Nanobody design against the tail terminator

The starting design was a nanobody (VHH) seated against an acidic, largely helical patch of its target, the tail terminator. All structures and binding outcomes here were computed, and none was measured.

Target sequence: MSARHFIYGSMVEDSELLELVGELNPRIFAKKTMTSSKEIHPFIVYKLGNETLEVANEEWEASRQFFQIWVHDYHDSDTGDYETIDKVIERLRKIFYLKNSKEEGVWITNWVETSQDLNDDTLNTLFKYVRFQLIRRAQ

Starting nanobody: DVQLQASGGGSVQAGGSLRLSCVASQNNIFSKTAGWYRQVPGSQRERVALISGDRLKYAGSVEGRFTISRDNAKNSIYLQMNNLKPEDSAVYYCRAVRGLIYWGQGTQVTVSS

This is the structural model for those sequences.
């Protein structure tokens, strides 16, 4: 399994996250290609960064890769509400708190940073992002 | 290429019991998160029961009456439905989450009063 499948799988396997972003059809996307919103609950976009060598020896290699998760919510400009976004980010930090998977070769995940309050004028959303790193055994 | 096959549905009178089964075509599909969902025509599909690791969750309307279980050796999950009520009538779908989300084709449960 790839790092992408590990990240997505970790999110959709968490029932509390799905209650926030859609139980039946989770609004968790690998790219920002959303249509105009009629949805009332937040959505997630995630992307992987560069994979770089962390450590190598004659028997194995380990890589480091950052990944970033954006949490958007459609909201009228009159009320501005980051509370739901913050709940999603809090849940994401729990999902990826020192997470490992021997099956996917992931040794650990670490929180790196959480953004300030942001907005996207093109999507008409409020958003924040959270960045993690993962260390995994390379092939 | 992963297939989930649900079975065990049928017609039963209120107060009766049914046991649903779902078998996956590949090993370890139910090893992480799996569940049962149901859908009445014209409504959204809803979660009935979930098993994730050692955690079990049930919809409030079925708690105490339904039991989800898993048998990894048989690559199967089950839903024991006791004390059935007419409002339990629906198509029941199994779901597995293992890196991806996989759905079964559904099995009809009909409860008459």
């Amino acid at each position: 399994m790839s790092a992408r499948h590990f990240i997505y799988g970790s999110m959709v396997e968490d029932s509390e996250l799905l209650e926030l972003v859609g139980e039946l059809n989770p609004r968790i996307f690998a790219k920002k290609t959303m249509t105009s919103s009629k949805e009332i609950h937040p959505f997630i976009v995630y992307k992987l960064g560069n994979e770089t060598l962390e450590v190598a020896n004659e028997e194995w290699e380990a890589s480091r890769q950052f990944f970033q998760i954006w949490v958007h919510d459609y909201h009228d400009s009159d009320t501005g509400d980051y509370e739901t976004i913050d709940k999603v980010i809090e849940r994401l930090r729990k999902i990826f708190y020192l997470k490992n998977s021997k099956e996917e070769g992931v040794w650990i995940t670490n929180w790196v940073e959480t953004s300030q309050d942001l907005n996207d004028d093109t999507l008409n959303t409020l958003f924040k992002y959270v960045r993690f790193q993962l260390i995994r055994r390379a092939q | 290429d992963v297939q989930l096959q649900a079975s065990g549905g049928g017609s039963v009178q209120a107060g009766g019991s049914l046991r649903l089964s779902c078998v996956a075509s590949q090993n370890n599909i139910f090893s992480k998160t799996a569940g049962w969902y149901r859908q009445v025509p014209g409504s959204q599909r809803e979660r009935v029961a979930l098993i994730s690791g050692d955690r079990l969750k049930y919809a409030g309307s079925v708690e105490g009456r339904f039991t989800i279980s898993r048998d990894n050796a048989k690559n199967s999950i089950y839903l024991q439905m006791n004390n059935l009520k007419p409002e339990d009538s629906a198509v029941y779908y199994c779901r597995a989450v293992r890196g991806l989300i996989y759905w079964g084709q559904g099995t009809q449960v009909t409860v008459s009063s």

Numbering is sequential along each chain. In the binder's framework, Y37, R47 and R95 converged on target E23, R47 also paired with target E19, and R45 and W103 rested against target L24. From CDR1, K32 and T33 lay against target E13, with K32 also reaching target E104. In CDR3, V97 and I101 covered target V12, E13 and P26, while R98 formed a salt bridge with target E103.

Trial 1. K57N+V97N replaced a CDR2 lysine that grazed target S15, E16 and E19, and the valine lying on target V12 and E13. Predicted binding was far weaker than for the start. The model gave no reliable pose, so contacts could not explain the drop, and neither replacement was isolated.

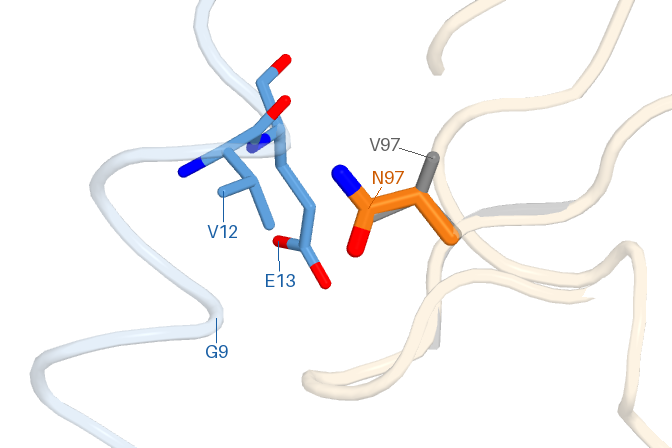
V97N laid onto the earlier pose near target G9, V12 and E13, with the old side chain gray, the new one orange and target residues blue. These views use one predicted model apiece and draw its polar contacts as dashes; the text counts only contacts that most of the models share.

Trial 2. R98F+G99F put aromatic rings in place of the arginine paired with target E103 and a glycine that skimmed target H5, Y8, G9 and E13. The variant ranked worse. Its placement was uncertain, leaving crowding by the adjacent rings as only a possible cause.

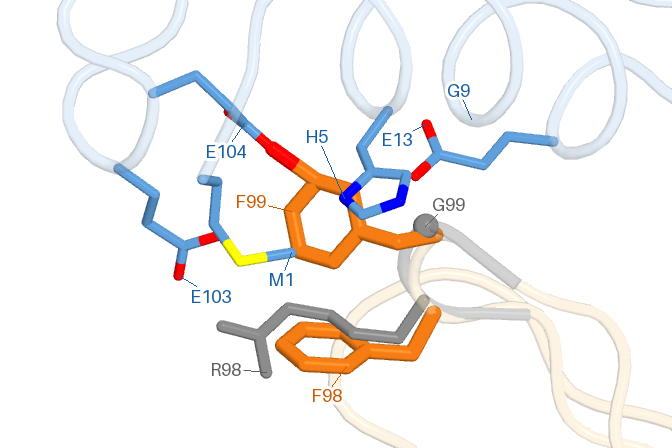
R98F+G99F with target H5, G9, E13, E103 and E104.

Trial 3. R55Q changed a CDR2 arginine that had no lasting contact with the target. Computed binding went up, and this variant became the current lead. The glutamine found no steady partner either, so the contacts did not explain the gain.

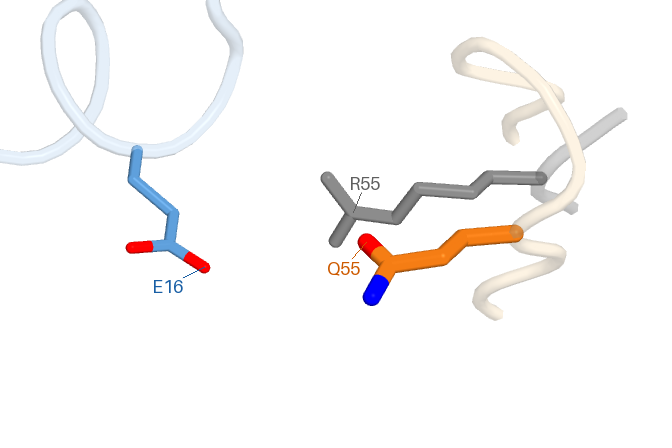
R55Q shown with target E16.

Trial 4. R95Y replaced the CDR3 arginine that held target E23 by both a salt bridge and a hydrogen bond to its backbone. By the model, the variant was far less likely to bind. No dependable pose emerged, but a rigid, neutral ring probably could not reproduce arginine's hold on the glutamate.

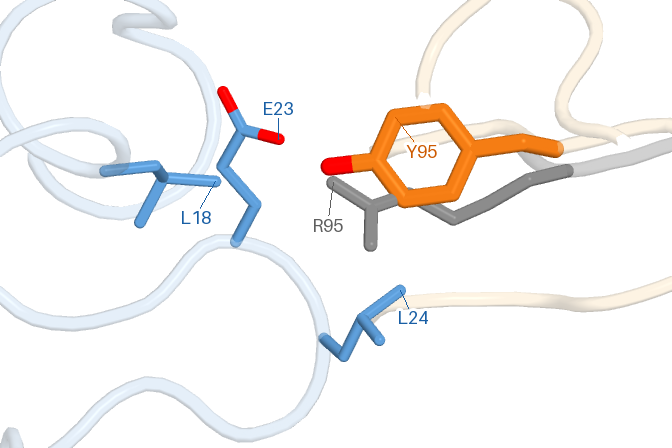
R95Y with target L18, E23 and L24.

Trial 5. L100Q exchanged a CDR3 leucine resting on target Y8 for a polar side chain. Predicted affinity was higher, and the replacement joined R55Q in the current lead. Q100 only brushed target Y8 and V12. Glutamine may have suited a partly exposed site, though no new bond from it accounted for the improvement.

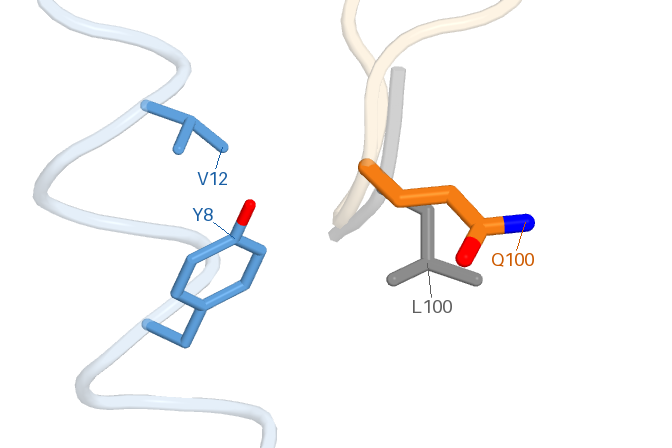
L100Q beside target Y8 and V12.

Trial 6. R95Y was applied to the updated lead, again removing the arginine bonded to the side chain and backbone of target E23. It ranked far worse. The tyrosine made only glancing contact with target L18 and E23. Binder K57 gained a hydrogen bond to target S15, apparently too little to compensate.

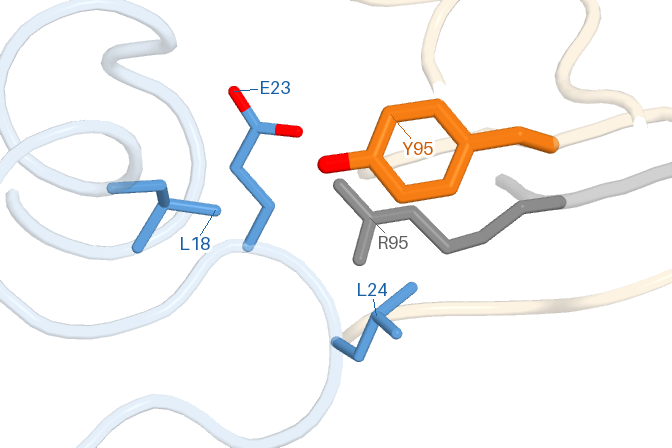
R95Y near target L18, E23 and L24.

Trial 7. G99D added an acidic side chain to the CDR3 glycine, whose backbone by now hydrogen-bonded to target E13. Computed binding went down sharply. The variant could not be placed with confidence, but aspartate may have restricted the loop or been repelled by that glutamate.

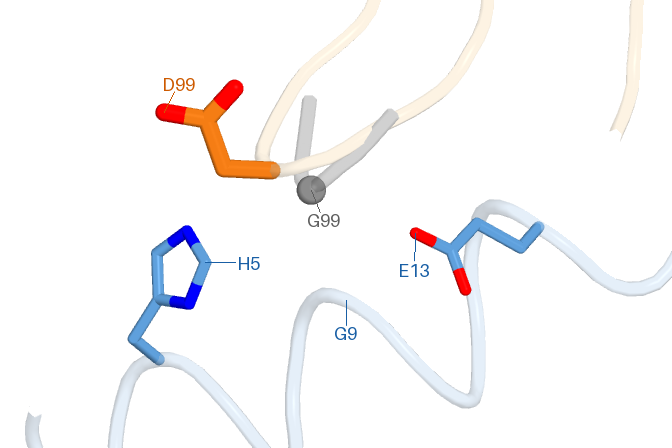
G99D laid onto the earlier pose, with target H5, G9 and E13.

Trial 8. S52D+V97A changed a CDR2 serine in faint contact with target E13 and S15, and shortened the valine on target V12 and E13. Predicted binding was far stronger, and both replacements entered the current lead. D52 lay against target S15 and hydrogen-bonded to its side chain and backbone, despite the like charge of target D14 nearby. A97 still touched target E13. Binder K57 gained a hydrogen bond to target S15, while binder R95 lost its salt bridge to target E23 but kept the backbone bond. The network around S15 plausibly helped, although this trial could not divide the credit.

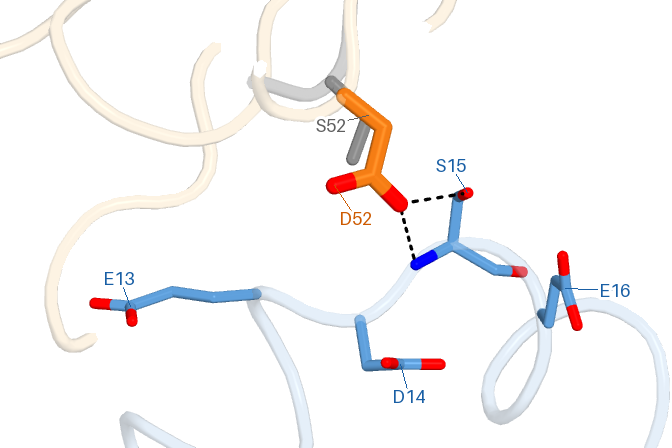
S52D with target E13, D14, S15 and E16.

Trial 9. K57S+I101A shortened the lysine bonded to target S15 and E19 and the isoleucine covering target V12 and P26. Predicted affinity was much lower. The nanobody adopted a different pose, with S57 against target L24 and A101 just reaching target E19. Losing a charged and a hydrophobic anchor together probably unseated it.

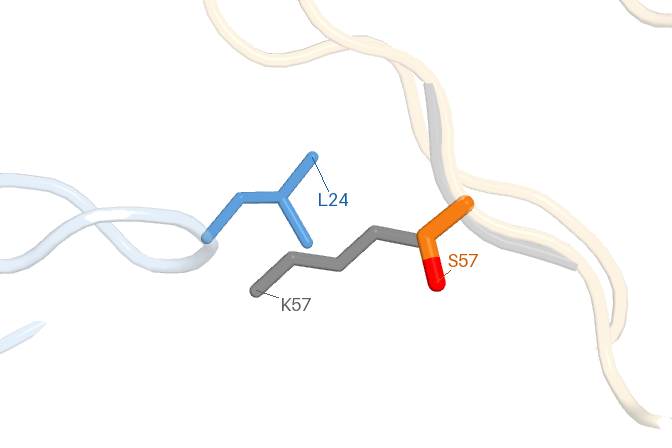
K57S and target L24, with the old binder laid onto the new pose.

Trial 10. D52N+R95Y replaced the aspartate bonded to target S15 and the arginine bonded to the backbone of target E23. The pair ranked worse than the current lead. N52 scarcely met target E13 and S15, Y95 skimmed target V12 and L18, and binder R47 no longer packed against target E23. Either loosened site could have contributed.

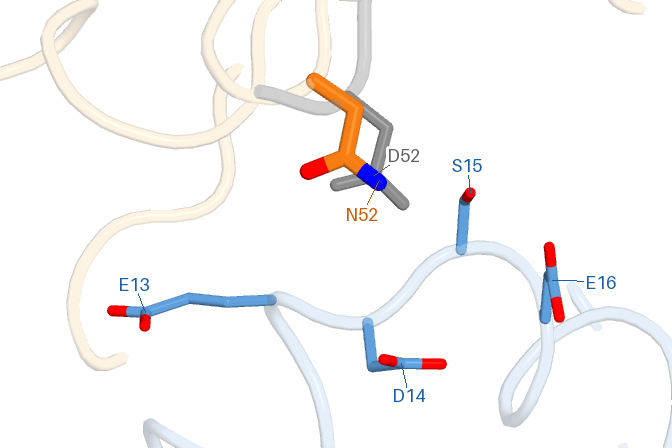
D52N beside target E13, D14, S15 and E16.

Trial 11. T33F put a large ring in place of the CDR1 threonine that hydrogen-bonded to the backbone of target E13. Computed binding went down. F33 spread over target E13, S15 and L18, and binder A97 gained contact with target V12. However, the threonine's bond disappeared, as did binder R47's packing against target E23 and binder K57's salt bridge to target E19. The extra packing seemed not to repay those losses.

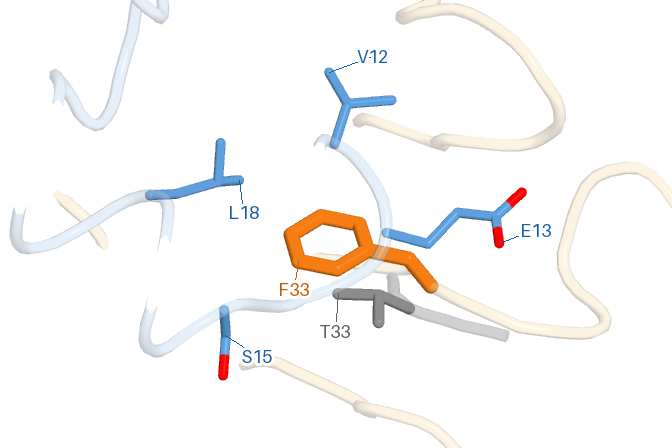
T33F among target V12, E13, S15 and L18.

Trial 12. D52N alone converted the carboxylate bonded to target S15 into an amide. Predicted binding was weaker. N52 only grazed target E13 and S15, and binder K57 lost its bonds to target S15 and E19. This suggested that aspartate both accepted hydrogen bonds and positioned the lysine, outweighing any repulsion from target D14.

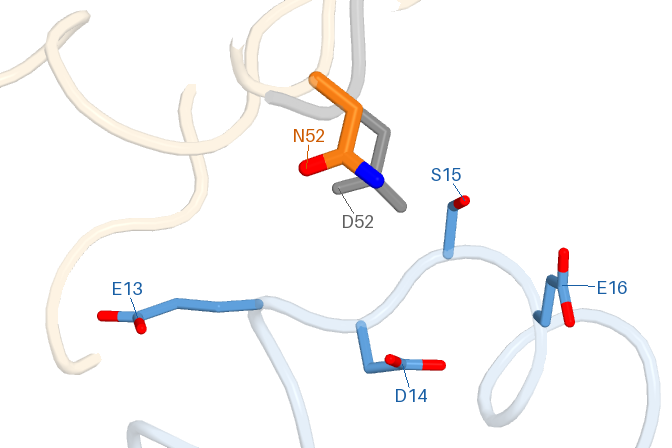
D52N with target E13 through E16.

Trial 13. D52I+R95K placed a hydrophobic residue at the contact with target S15 and a lysine at the contact with the target E23 backbone. The model made this variant far less likely to bind. I52 hardly reached S15, while K95 formed a salt bridge with E23 in place of the backbone bond. Binder K32 and R47 gained contacts with target E13 and S15, respectively, but binder Y37 and R45 left target L24, and binder K57 lost its bond to S15. Keeping a positive charge at 95 was apparently not enough in this combination.

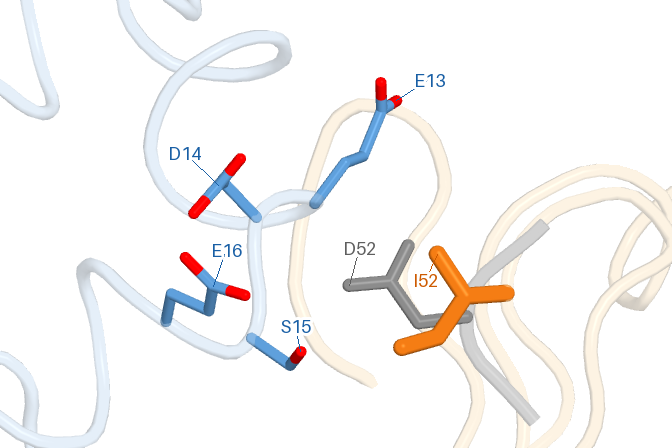
D52I near target E13, D14, S15 and E16.

Trial 14. R98N removed the CDR3 arginine paired with target E103. Predicted affinity was essentially unchanged, and the current lead kept R98. N98 lightly touched target E13, and binder K32 gained a salt bridge to that residue. The E103 pairing was probably either dispensable or offset by the new one.

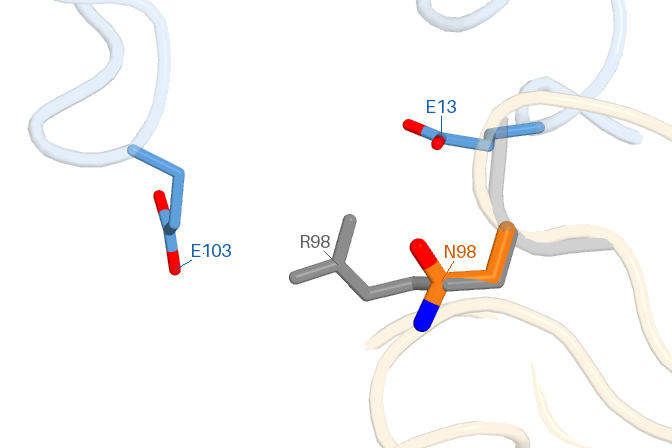
R98N with target E13 and E103.

Trial 15. R95S shortened the arginine that reached the backbone of target E23. The variant ranked worse. Serine made no stable target contact, and binder R47 lost its packing against E23. The small hydroxyl side chain was presumably unable to span the gap.

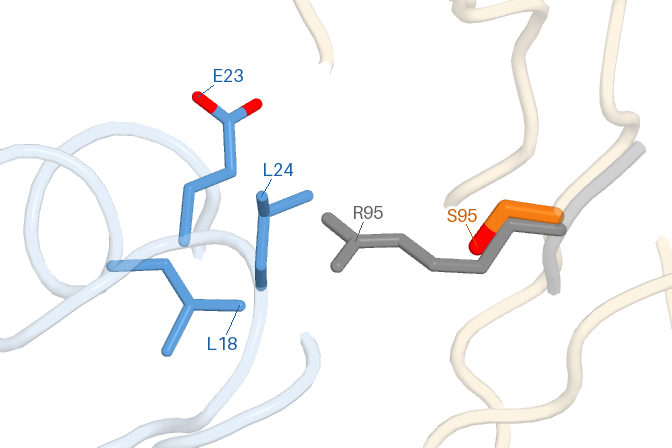
R95S shown with target L18, E23 and L24.

Trial 16. G99D was repeated on the current lead, where the glycine backbone still bonded to target E13. Predicted binding was far weaker. D99 lacked that bond and merely brushed target H5, Y8 and G9, and binder A97 also lost contact with E13. The loop may have needed glycine's small size or flexibility to lie close to this helix.

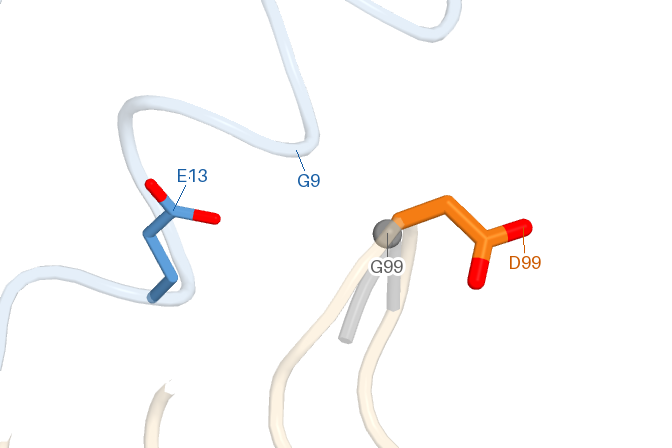
G99D beside target G9 and E13.

Trial 17. R95G removed the whole side chain bonded to the backbone of target E23. Computed binding went down steeply. G95 had only marginal contact with target L24. Binder R47 lost its salt bridge to target E19 and its packing against E23, and binder D52 lost its bond to the target S15 backbone. These wider losses suggested that the arginine also helped seat the surrounding interface.

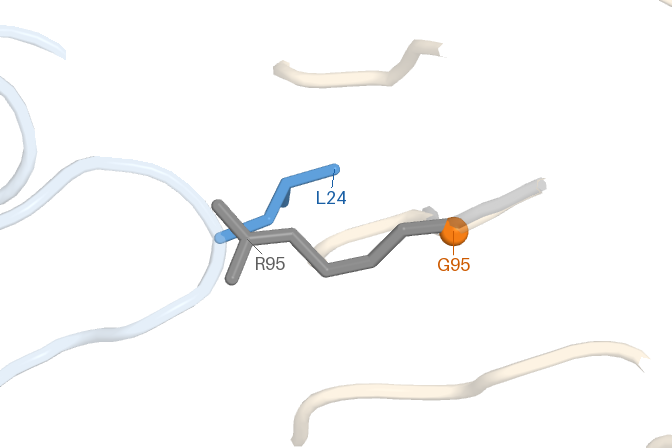
R95G and target L24, with the old binder laid onto the new pose.

The best design was that of trial 8, carrying S52D+R55Q+V97A+L100Q. It ranked far better than the start, and its interface was predicted with confidence.

Final nanobody: DVQLQASGGGSVQAGGSLRLSCVASQNNIFSKTAGWYRQVPGSQRERVALIDGDQLKYAGSVEGRFTISRDNAKNSIYLQMNNLKPEDSAVYYCRAARGQIYWGQGTQVTVSS

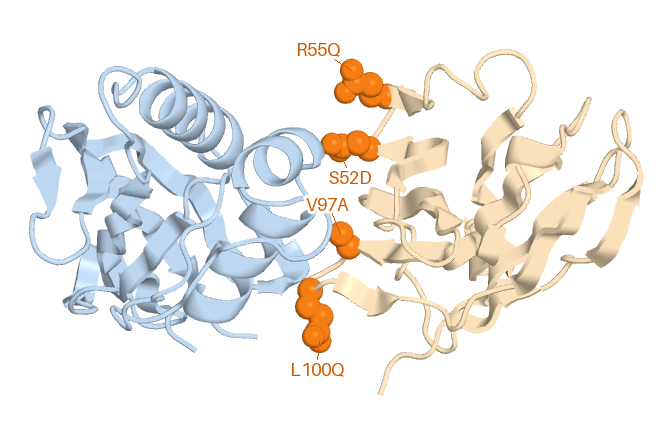
The whole final complex, with the target pale blue, the binder pale orange and the side chains that differ from the start as orange spheres.

Against this target, the predictions favored a binder with well-placed polar contacts along the stretch from target E13 to E23. That meant arginine at binder position 95 to reach the E23 backbone, aspartate at 52 to engage S15 alongside binder K57, and threonine at 33 and glycine at 99 to bond with E13. Binder Y37 and R47 against target E23, and R45 and W103 against target L24, also carried the interface but were never varied. Binder K57 and the hydrophobic I101 looked worth keeping, and alanine was compatible at 97, though all were tested only in pairs. Glutamine was favored at 55 and 100, and position 98 tolerated asparagine.

The predictions argued against tyrosine or small residues at 95, asparagine and probably isoleucine at 52, a bulky ring at 33, and aspartate at 99. Overall charge was a poor guide: even on this acidic surface, a binder carboxylate was favored where it had hydrogen-bond partners.